# Side-chain replacements in a minibinder against a Streptomyces DUF1876 protein

The starting design was a helical minibinder of 93 residues, modelled against a DUF1876 domain-containing protein from Streptomyces. Its first helix lay along a target helix, while its third reached across to the neighbouring strands and loops.

Target sequence: MPHTEEWKVRLYLFEEEDRTKARVVLDTGTKQLTGHGAAHRNPVDPDVPEIGDELAAGRALYDLGRQLVEVADRDLERMNSPENGRRAGPSSDRTVPTPEHMRRG

Starting design: SNPFETTLERVRRTLAMLAKIYAGMFLADVINWENTLRALGIKDPALEAEMTRLAAELRAFKGGEATSEGFNALQAKHEAIDDKYSEAMKASR

The two are predicted to dock like this:
């Protein structure tokens, strides 16, 4: 019974005067997670490569990866959380992530 | 010293490792921001105090308990200071 599941990832770069911001959006069909990253241009370090886009994007992908593992932790905790071996029912909160104003961007 | 580790324990260990790595990256950012302001002679005592405080909190986080709540609070502070640093850099031009 092989099953393939596809998740969509889109990465956006916002190049500002002194920094590049990155946002990566993961859409699993049932959840949406957003990772964020940024990289400043350092005017006093002329030998540092200007890799703002690459660094910002990498940081956003790491942030997304961390959030994914955090989701797995919460899911495992819910399954293993006792109500002494029974799920108590999800009456506490909505678990809906997506507030309007969250991170930046 | 139990050699067996449940999946939940493994996930939590992974989360703690990731959080400490990111805290290290945040600390490097703060140090670089402080050095840049000093090198350029930009004076913003309130922002410098925030940076010093965040650096101390990041060092404590790396050396101590790496909870998700603690990490999320530090990430939010880092983002706020990132914005203030960006504004300070723009104003200096």
């Amino acid at each position: 019974m092989p099953h393939t599941e596809e998740w969509k990832v889109r990465l956006y770069l916002f190049e500002e005067e002194d920094r590049t911001k990155a946002r990566v959006v993961l859409d699993t069909g049932t959840k949406q997670l957003t990772g964020h990253g940024a990289a400043h241009r350092n005017p006093v370090d002329p030998d540092v490569p200007e890799i703002g886009d690459e660094l910002a994007a990498g940081r956003a992908l790491y942030d997304l990866g961390r959030q994914l593992v955090e989701v797995a932790d919460r899911d495992l905790e819910r399954m293993n959380s006792p109500e002494n071996g029974r799920r108590a029912g999800p009456s506490s909160d909505r678990t809906v992530p997506t507030p309007e104003h969250m991170r930046r961007g | 010293s139990n050699p067996f580790e449940t999946t939940l324990e493994r996930v939590r260990r992974t989360l703690a490792m990731l959080a400490k790595i990111y805290a290290g990256m945040f600390l490097a950012d703060v140090i670089n921001w402080e050095n840049t302001l000093r090198a350029l002679g930009i004076k913003d005592p309130a922002l410098e105090a925030e940076m010093t405080r965040l650096a101390a909190e990041l060092r404590a986080f790396k050396g101590g308990e790496a909870t998700s709540e603690g990490f999320n609070a530090l990430q939010a502070k880092h983002e706020a200071i990132d914005d203030k640093y960006s504004e300070a850099m723009k104003a200096s031009r």

All structures were computed, and every binding effect is a prediction drawn from them, not a measurement.

On binder helix 1, Leu8, Val11, Thr14, Leu15 and Leu18 covered the target surface around Val69 and Leu76, and Tyr22 and Met25 rested against target Tyr62. Salt bridges flanked this stripe, from binder Arg12 to target Asp73 and Glu77 and from binder Asp29 to target Arg59. On helix 3, Asp82 and Asp83 paired with target Arg19. Each replacement was compared with the parent sequence, meaning the best design up to that round.

## Round 1: S86A

S86A, in helix 3, was predicted to be tolerated. Ser86 had only grazed target Asp18, Arg19 and His40, and alanine stayed in light contact with the latter two. The pose shifted and binder Arg93 stopped packing against target Glu17, yet the serine hydroxyl appeared dispensable. The parent sequence was kept.

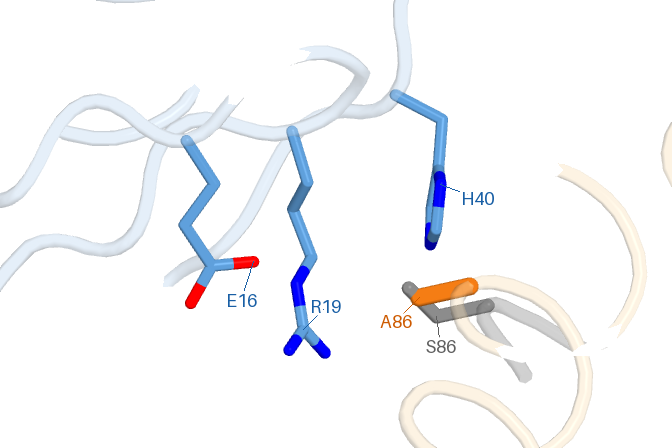
S86A near target Glu16, Arg19 and His40, with the old side chain in gray, the new one in orange and target residues in blue. The close-ups each come from a single predicted structure, whose polar contacts are dashed; the text counts only contacts that most of the models share.

## Round 2: D29E

With D29E, in helix 1, computed binding went down sharply. Asp29 had formed a salt bridge with target Arg59, whereas the variant could not be placed reliably on the target. Glutamate keeps the charge but adds a methylene group, so the pairing may depend on precise reach. Asp29 was retained.

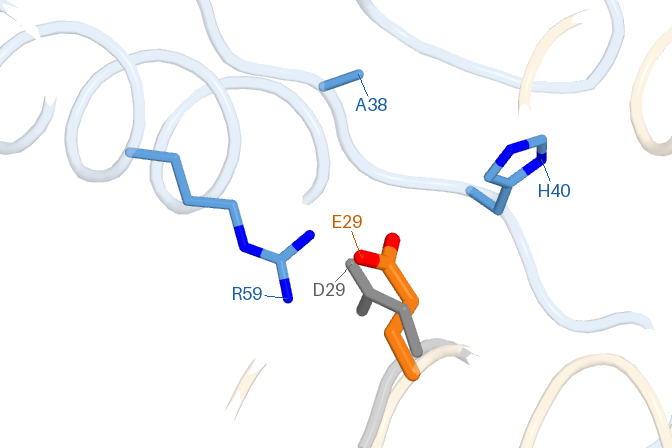
D29E laid onto the earlier design's pose, with target Ala38, His40 and Arg59.

## Round 3: L40F

L40F left predicted affinity about the same and was not adopted. Leucine at this helix 1 position had leaned on target Val44, and phenylalanine met the adjacent Pro43 instead, apparently an even exchange of nonpolar contacts along the loop.

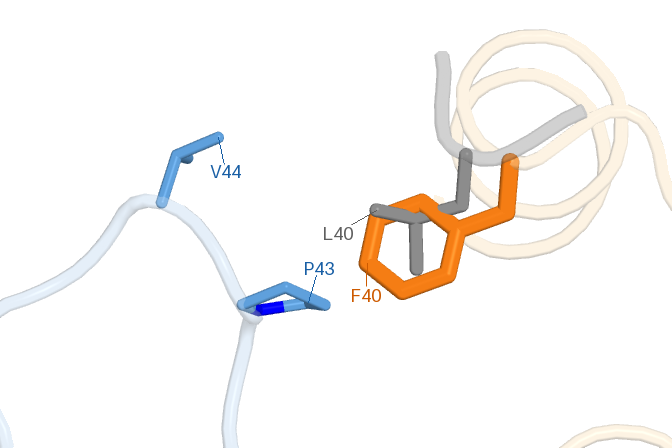
L40F beside target Pro43 and Val44.

## Round 4: S86R

S86R was predicted to be severely damaging and was discarded. Serine had sat at the fringe of target Asp18, Arg19 and His40; with arginine, no dependable arrangement of the complex emerged. Since alanine was tolerated, the long cationic side chain may have crowded the site or been repelled by target Arg19.

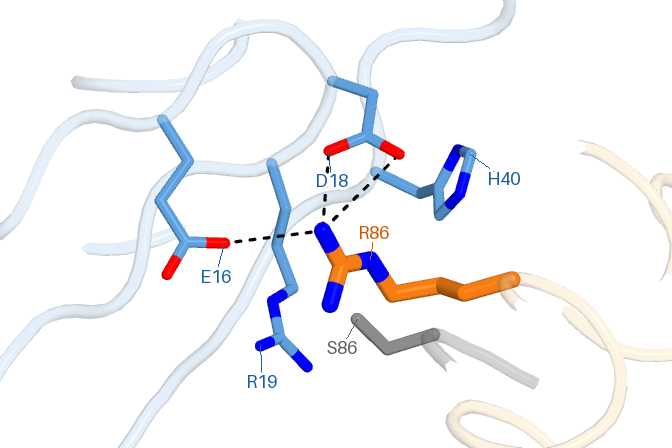
S86R with target Glu16, Asp18, Arg19 and His40.

## Round 5: E79V

The modelled interaction was essentially unchanged by E79V. Neither glutamate nor valine at this helix 3 position held a persistent contact with the target, which may be why losing the charge mattered little. Glu79 stayed.

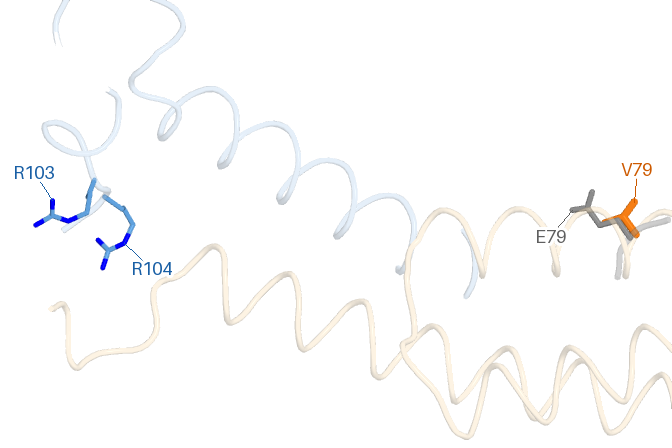
E79V with target Arg103 and Arg104.

## Round 6: H78F

H78F, also in helix 3, was expected neither to enhance nor to reduce affinity, and the parent sequence stood. Neither ring engaged the target consistently. Elsewhere, binder Arg93 lost its packing and salt bridge with target Glu17, suggesting that this terminal contact contributed little.

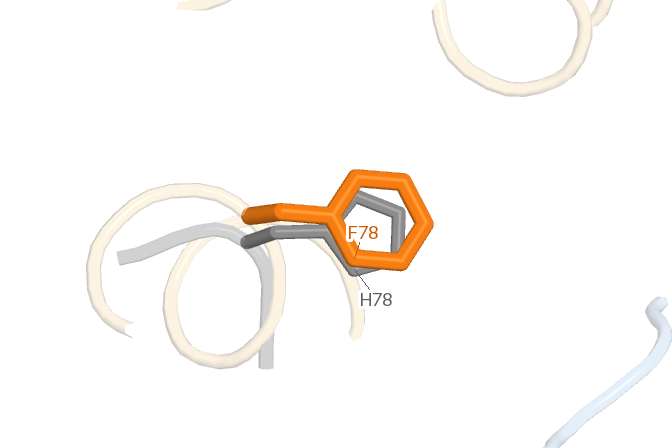
H78F, with no target residue near enough to be drawn.

## Round 7: V11I

Computed binding held level with V11I, so valine remained. In helix 1, Val11 had contacted target Asp73 and Leu76, while the larger isoleucine contacted Ala72 and Asp73. Binder Tyr22 gained packing against target Arg59 but lost its hydrogen bond to the Asp63 backbone. The extra carbon seemed only to redistribute contacts.

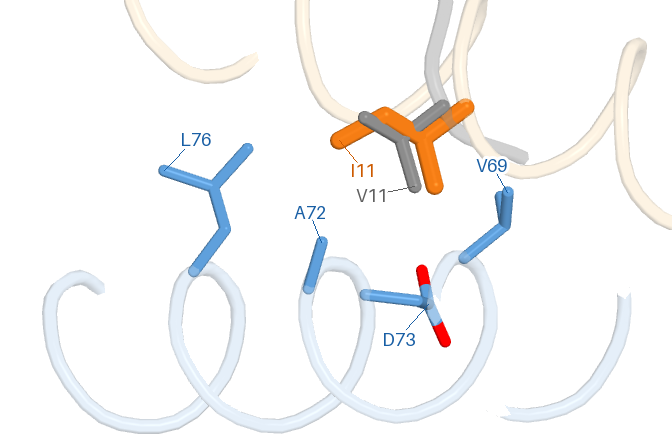
V11I among target Val69, Ala72, Asp73 and Leu76.

## Round 8: M25E

The M25E variant was predicted to bind about as tightly as the parent sequence and was set aside. Methionine in helix 1 had lain against target Arg59 and Tyr62; glutamate formed a salt bridge with Arg59 instead. Nearby, binder Leu18 moved from target Arg66 to Tyr62, the backbone of binder Ala19 hydrogen-bonded to that tyrosine, and binder Tyr22 traded its contacts with target Asp63 for packing against Arg59. Gains and losses plausibly cancelled.

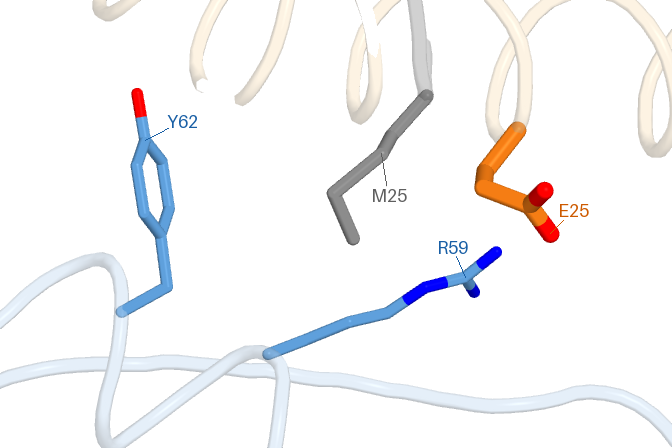
M25E next to target Arg59 and Tyr62.

## Round 9: T14M

T14M made no appreciable difference to predicted affinity and was not carried forward. Both side chains reached from helix 1 to target Val69, so the longer methionine found no new partner. Binder Leu18 also lost contact with target Arg66.

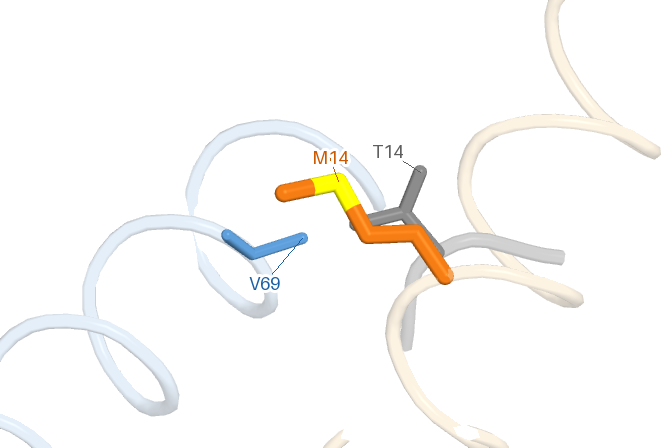
T14M facing target Val69.

## Round 10: S86T

Predicted binding was about the same with S86T. Where serine had only brushed the target, threonine packed against target Arg19 and hydrogen-bonded to it, without evident benefit. Taken with alanine and arginine, this suggested that position 86 mainly needed to stay small and uncharged. Serine was kept.

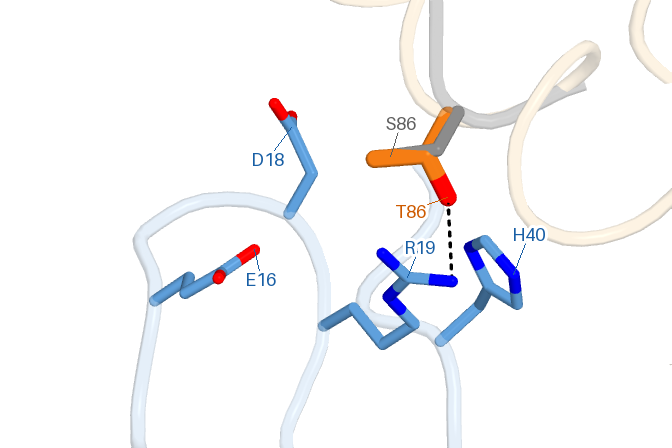
S86T near target Glu16, Asp18, Arg19 and His40.

## Round 11: A19L

The modelled interaction got stronger with A19L, which entered the parent sequence. Alanine in helix 1 had made no lasting target contact, whereas leucine reached target Arg66. Arginine has an aliphatic stem beneath its charged tip, and covering it probably supplied the gain. In addition, binder Leu15 lost contact with target Asp73, and a hydrogen bond from binder Tyr22 switched from the backbone of target Asp63 to that of His36.

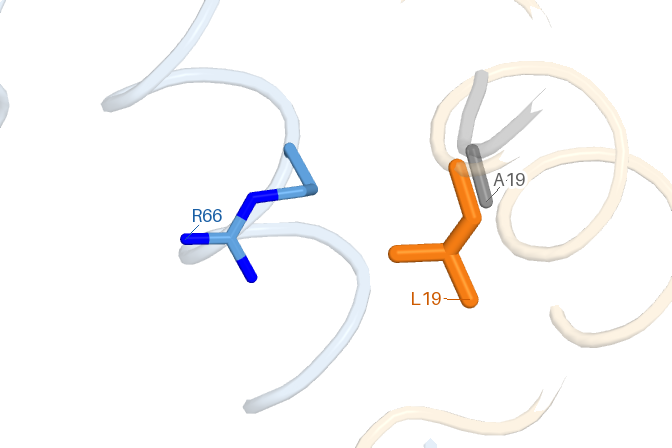
A19L beside target Arg66.

## Round 12: L8Q

L8Q was predicted to be advantageous and was carried forward with A19L. Leu8, early in helix 1, had rested on target Leu76, while glutamine only skimmed Leu76, Glu77 and Asn80. Binder Arg93 also lost its hold on target Glu17. An amide may suit this partly polar edge, but the contacts did not clearly explain the gain.

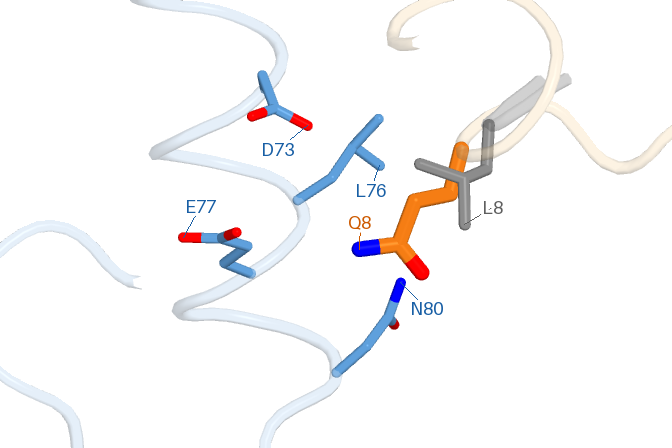
L8Q with target Asp73, Leu76, Glu77 and Asn80.

## Round 13: E69A

E69A, in helix 3, was predicted to be neutral and was not kept. Neither residue had a steady target partner. Elsewhere, binder Gln8 hydrogen-bonded to target Asn80 and binder Arg93 regained its salt bridge with target Glu17, while binder Met89 left target Pro43. These peripheral changes had no apparent net effect.

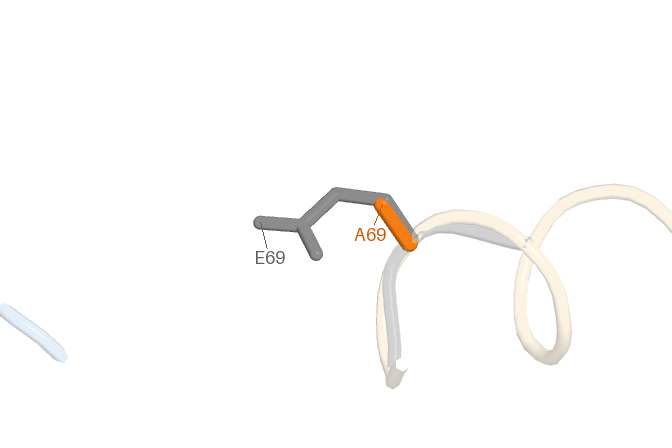
E69A, with the old binder laid onto the new pose and no target residue close enough to be drawn.

## Round 14: Y22M

The Y22M variant was predicted to bind more tightly and became the parent sequence. Tyrosine in helix 1 had packed against target Tyr62 and Asp63; methionine kept both partners and added Arg66. Its flexible, unbranched side chain may have fitted this surface better than a rigid ring, extending the nonpolar patch formed by binder Leu19 one turn away. Binder Met89 lost contact with target Pro43.

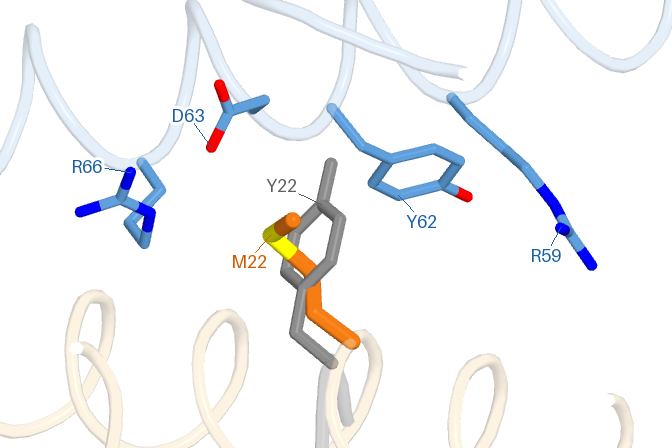
Y22M among target Arg59, Tyr62, Asp63 and Arg66.

## Round 15: T14F

With T14F, computed binding scarcely moved, and Thr14 stayed. Phenylalanine, like threonine and methionine, contacted only target Val69, so extra bulk again seemed to offer little. Binder Thr7 picked up target Leu76, while binder Val11 lost target Ala72.

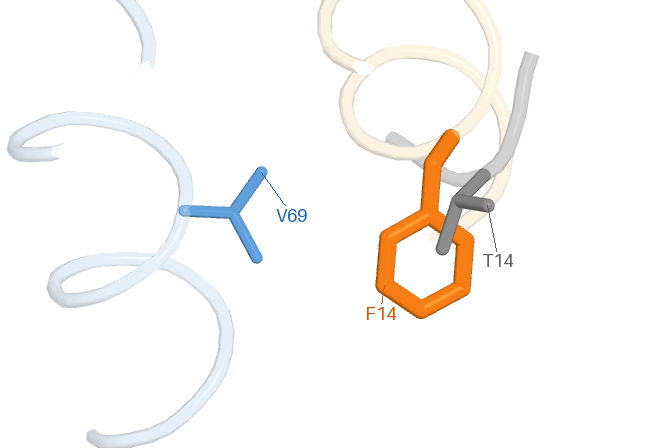
T14F facing target Val69.

## Round 16: R59Q

R59Q, in binder helix 2, was expected to leave affinity much as it was. Neither side chain made a sustained contact with the target. Binder Arg12 lost its salt bridge to target Glu77, which suggested that this particular pairing was not essential. The parent sequence was unchanged.

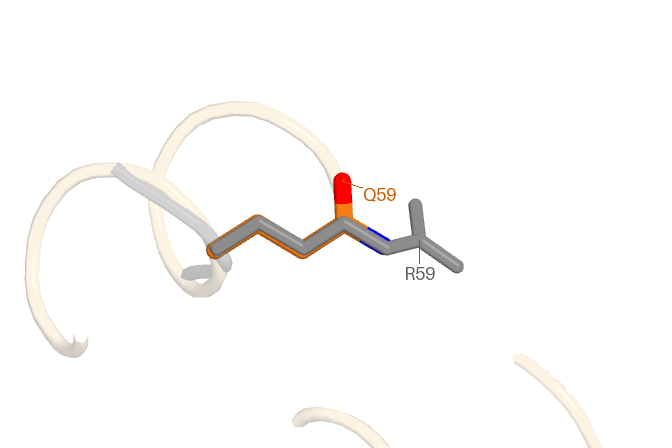
R59Q in the binder, with no target residue near enough to be shown.

## Round 17: D82M

D82M was predicted to be tolerated, without advantage, and was not adopted. Asp82 in helix 3 had formed a salt bridge with target Arg19 and had both hydrogen-bonded to and packed against His40. Methionine settled against target Ala38 instead, and binder Trp33 also lost target His40. New contacts may have compensated: binder Thr36 and Tyr85 hydrogen-bonded to target Asn42, and binder Met89 returned to target Pro43.

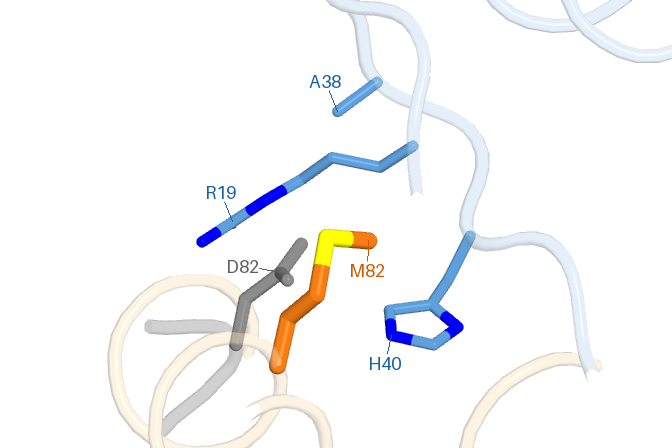
D82M with target Arg19, Ala38 and His40.

## The resulting design and the target's preferences

The best design overall was L8Q+A19L+Y22M. It was predicted to bind far more tightly than the starting design, and its interface was modelled with confidence.

Final sequence: SNPFETTQERVRRTLAMLLKIMAGMFLADVINWENTLRALGIKDPALEAEMTRLAAELRAFKGGEATSEGFNALQAKHEAIDDKYSEAMKASR

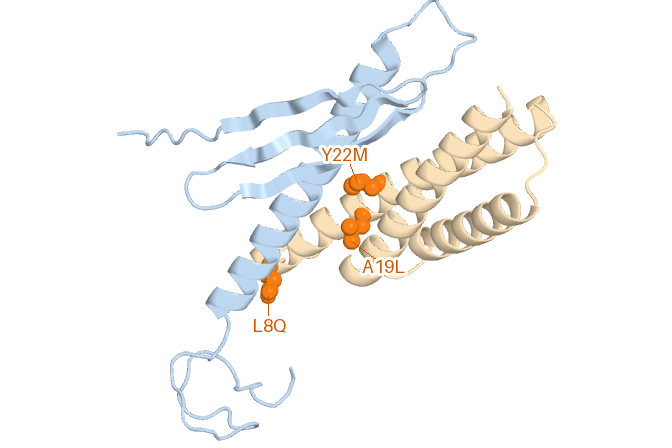
The whole final complex, with the target in pale blue, the binder in pale orange and the side chains changed by L8Q+A19L+Y22M as orange spheres.

The predictions favored a largely nonpolar stripe on binder helix 1, laid along the target helix from Tyr62 to Leu76. Binder Val11, Thr14, Leu15 and Leu18 covered the region around target Val69 and Ala72, and larger residues at 11 or 14 added nothing. The more rewarding site was around target Arg66, already contacted by binder Phe71, where leucine was preferred to alanine at 19 and methionine to tyrosine at 22. At the edge, glutamine was favored over leucine at 8, and it lay against target Leu76 in the final model.

Complementary polar groups framed the stripe. Binder Arg12 paired with target Asp73 and Glu77, and binder Asp29 with target Arg59. From helix 3, Ser68 and Gln75 hydrogen-bonded to target Glu70 and Asp63, respectively, while Asp82 and Asp83 engaged target Arg19, although methionine was acceptable at 82. The rings of binder Trp33 and Tyr85 rested on target His40.

For this target, the predictions therefore favor aliphatic or flexible nonpolar side chains at binder positions 19 and 22, an amide at 8, a short acid at 29 and a small neutral residue at 86. They argue most strongly against lengthening Asp29 to glutamate or placing arginine at 86, next to target Arg19.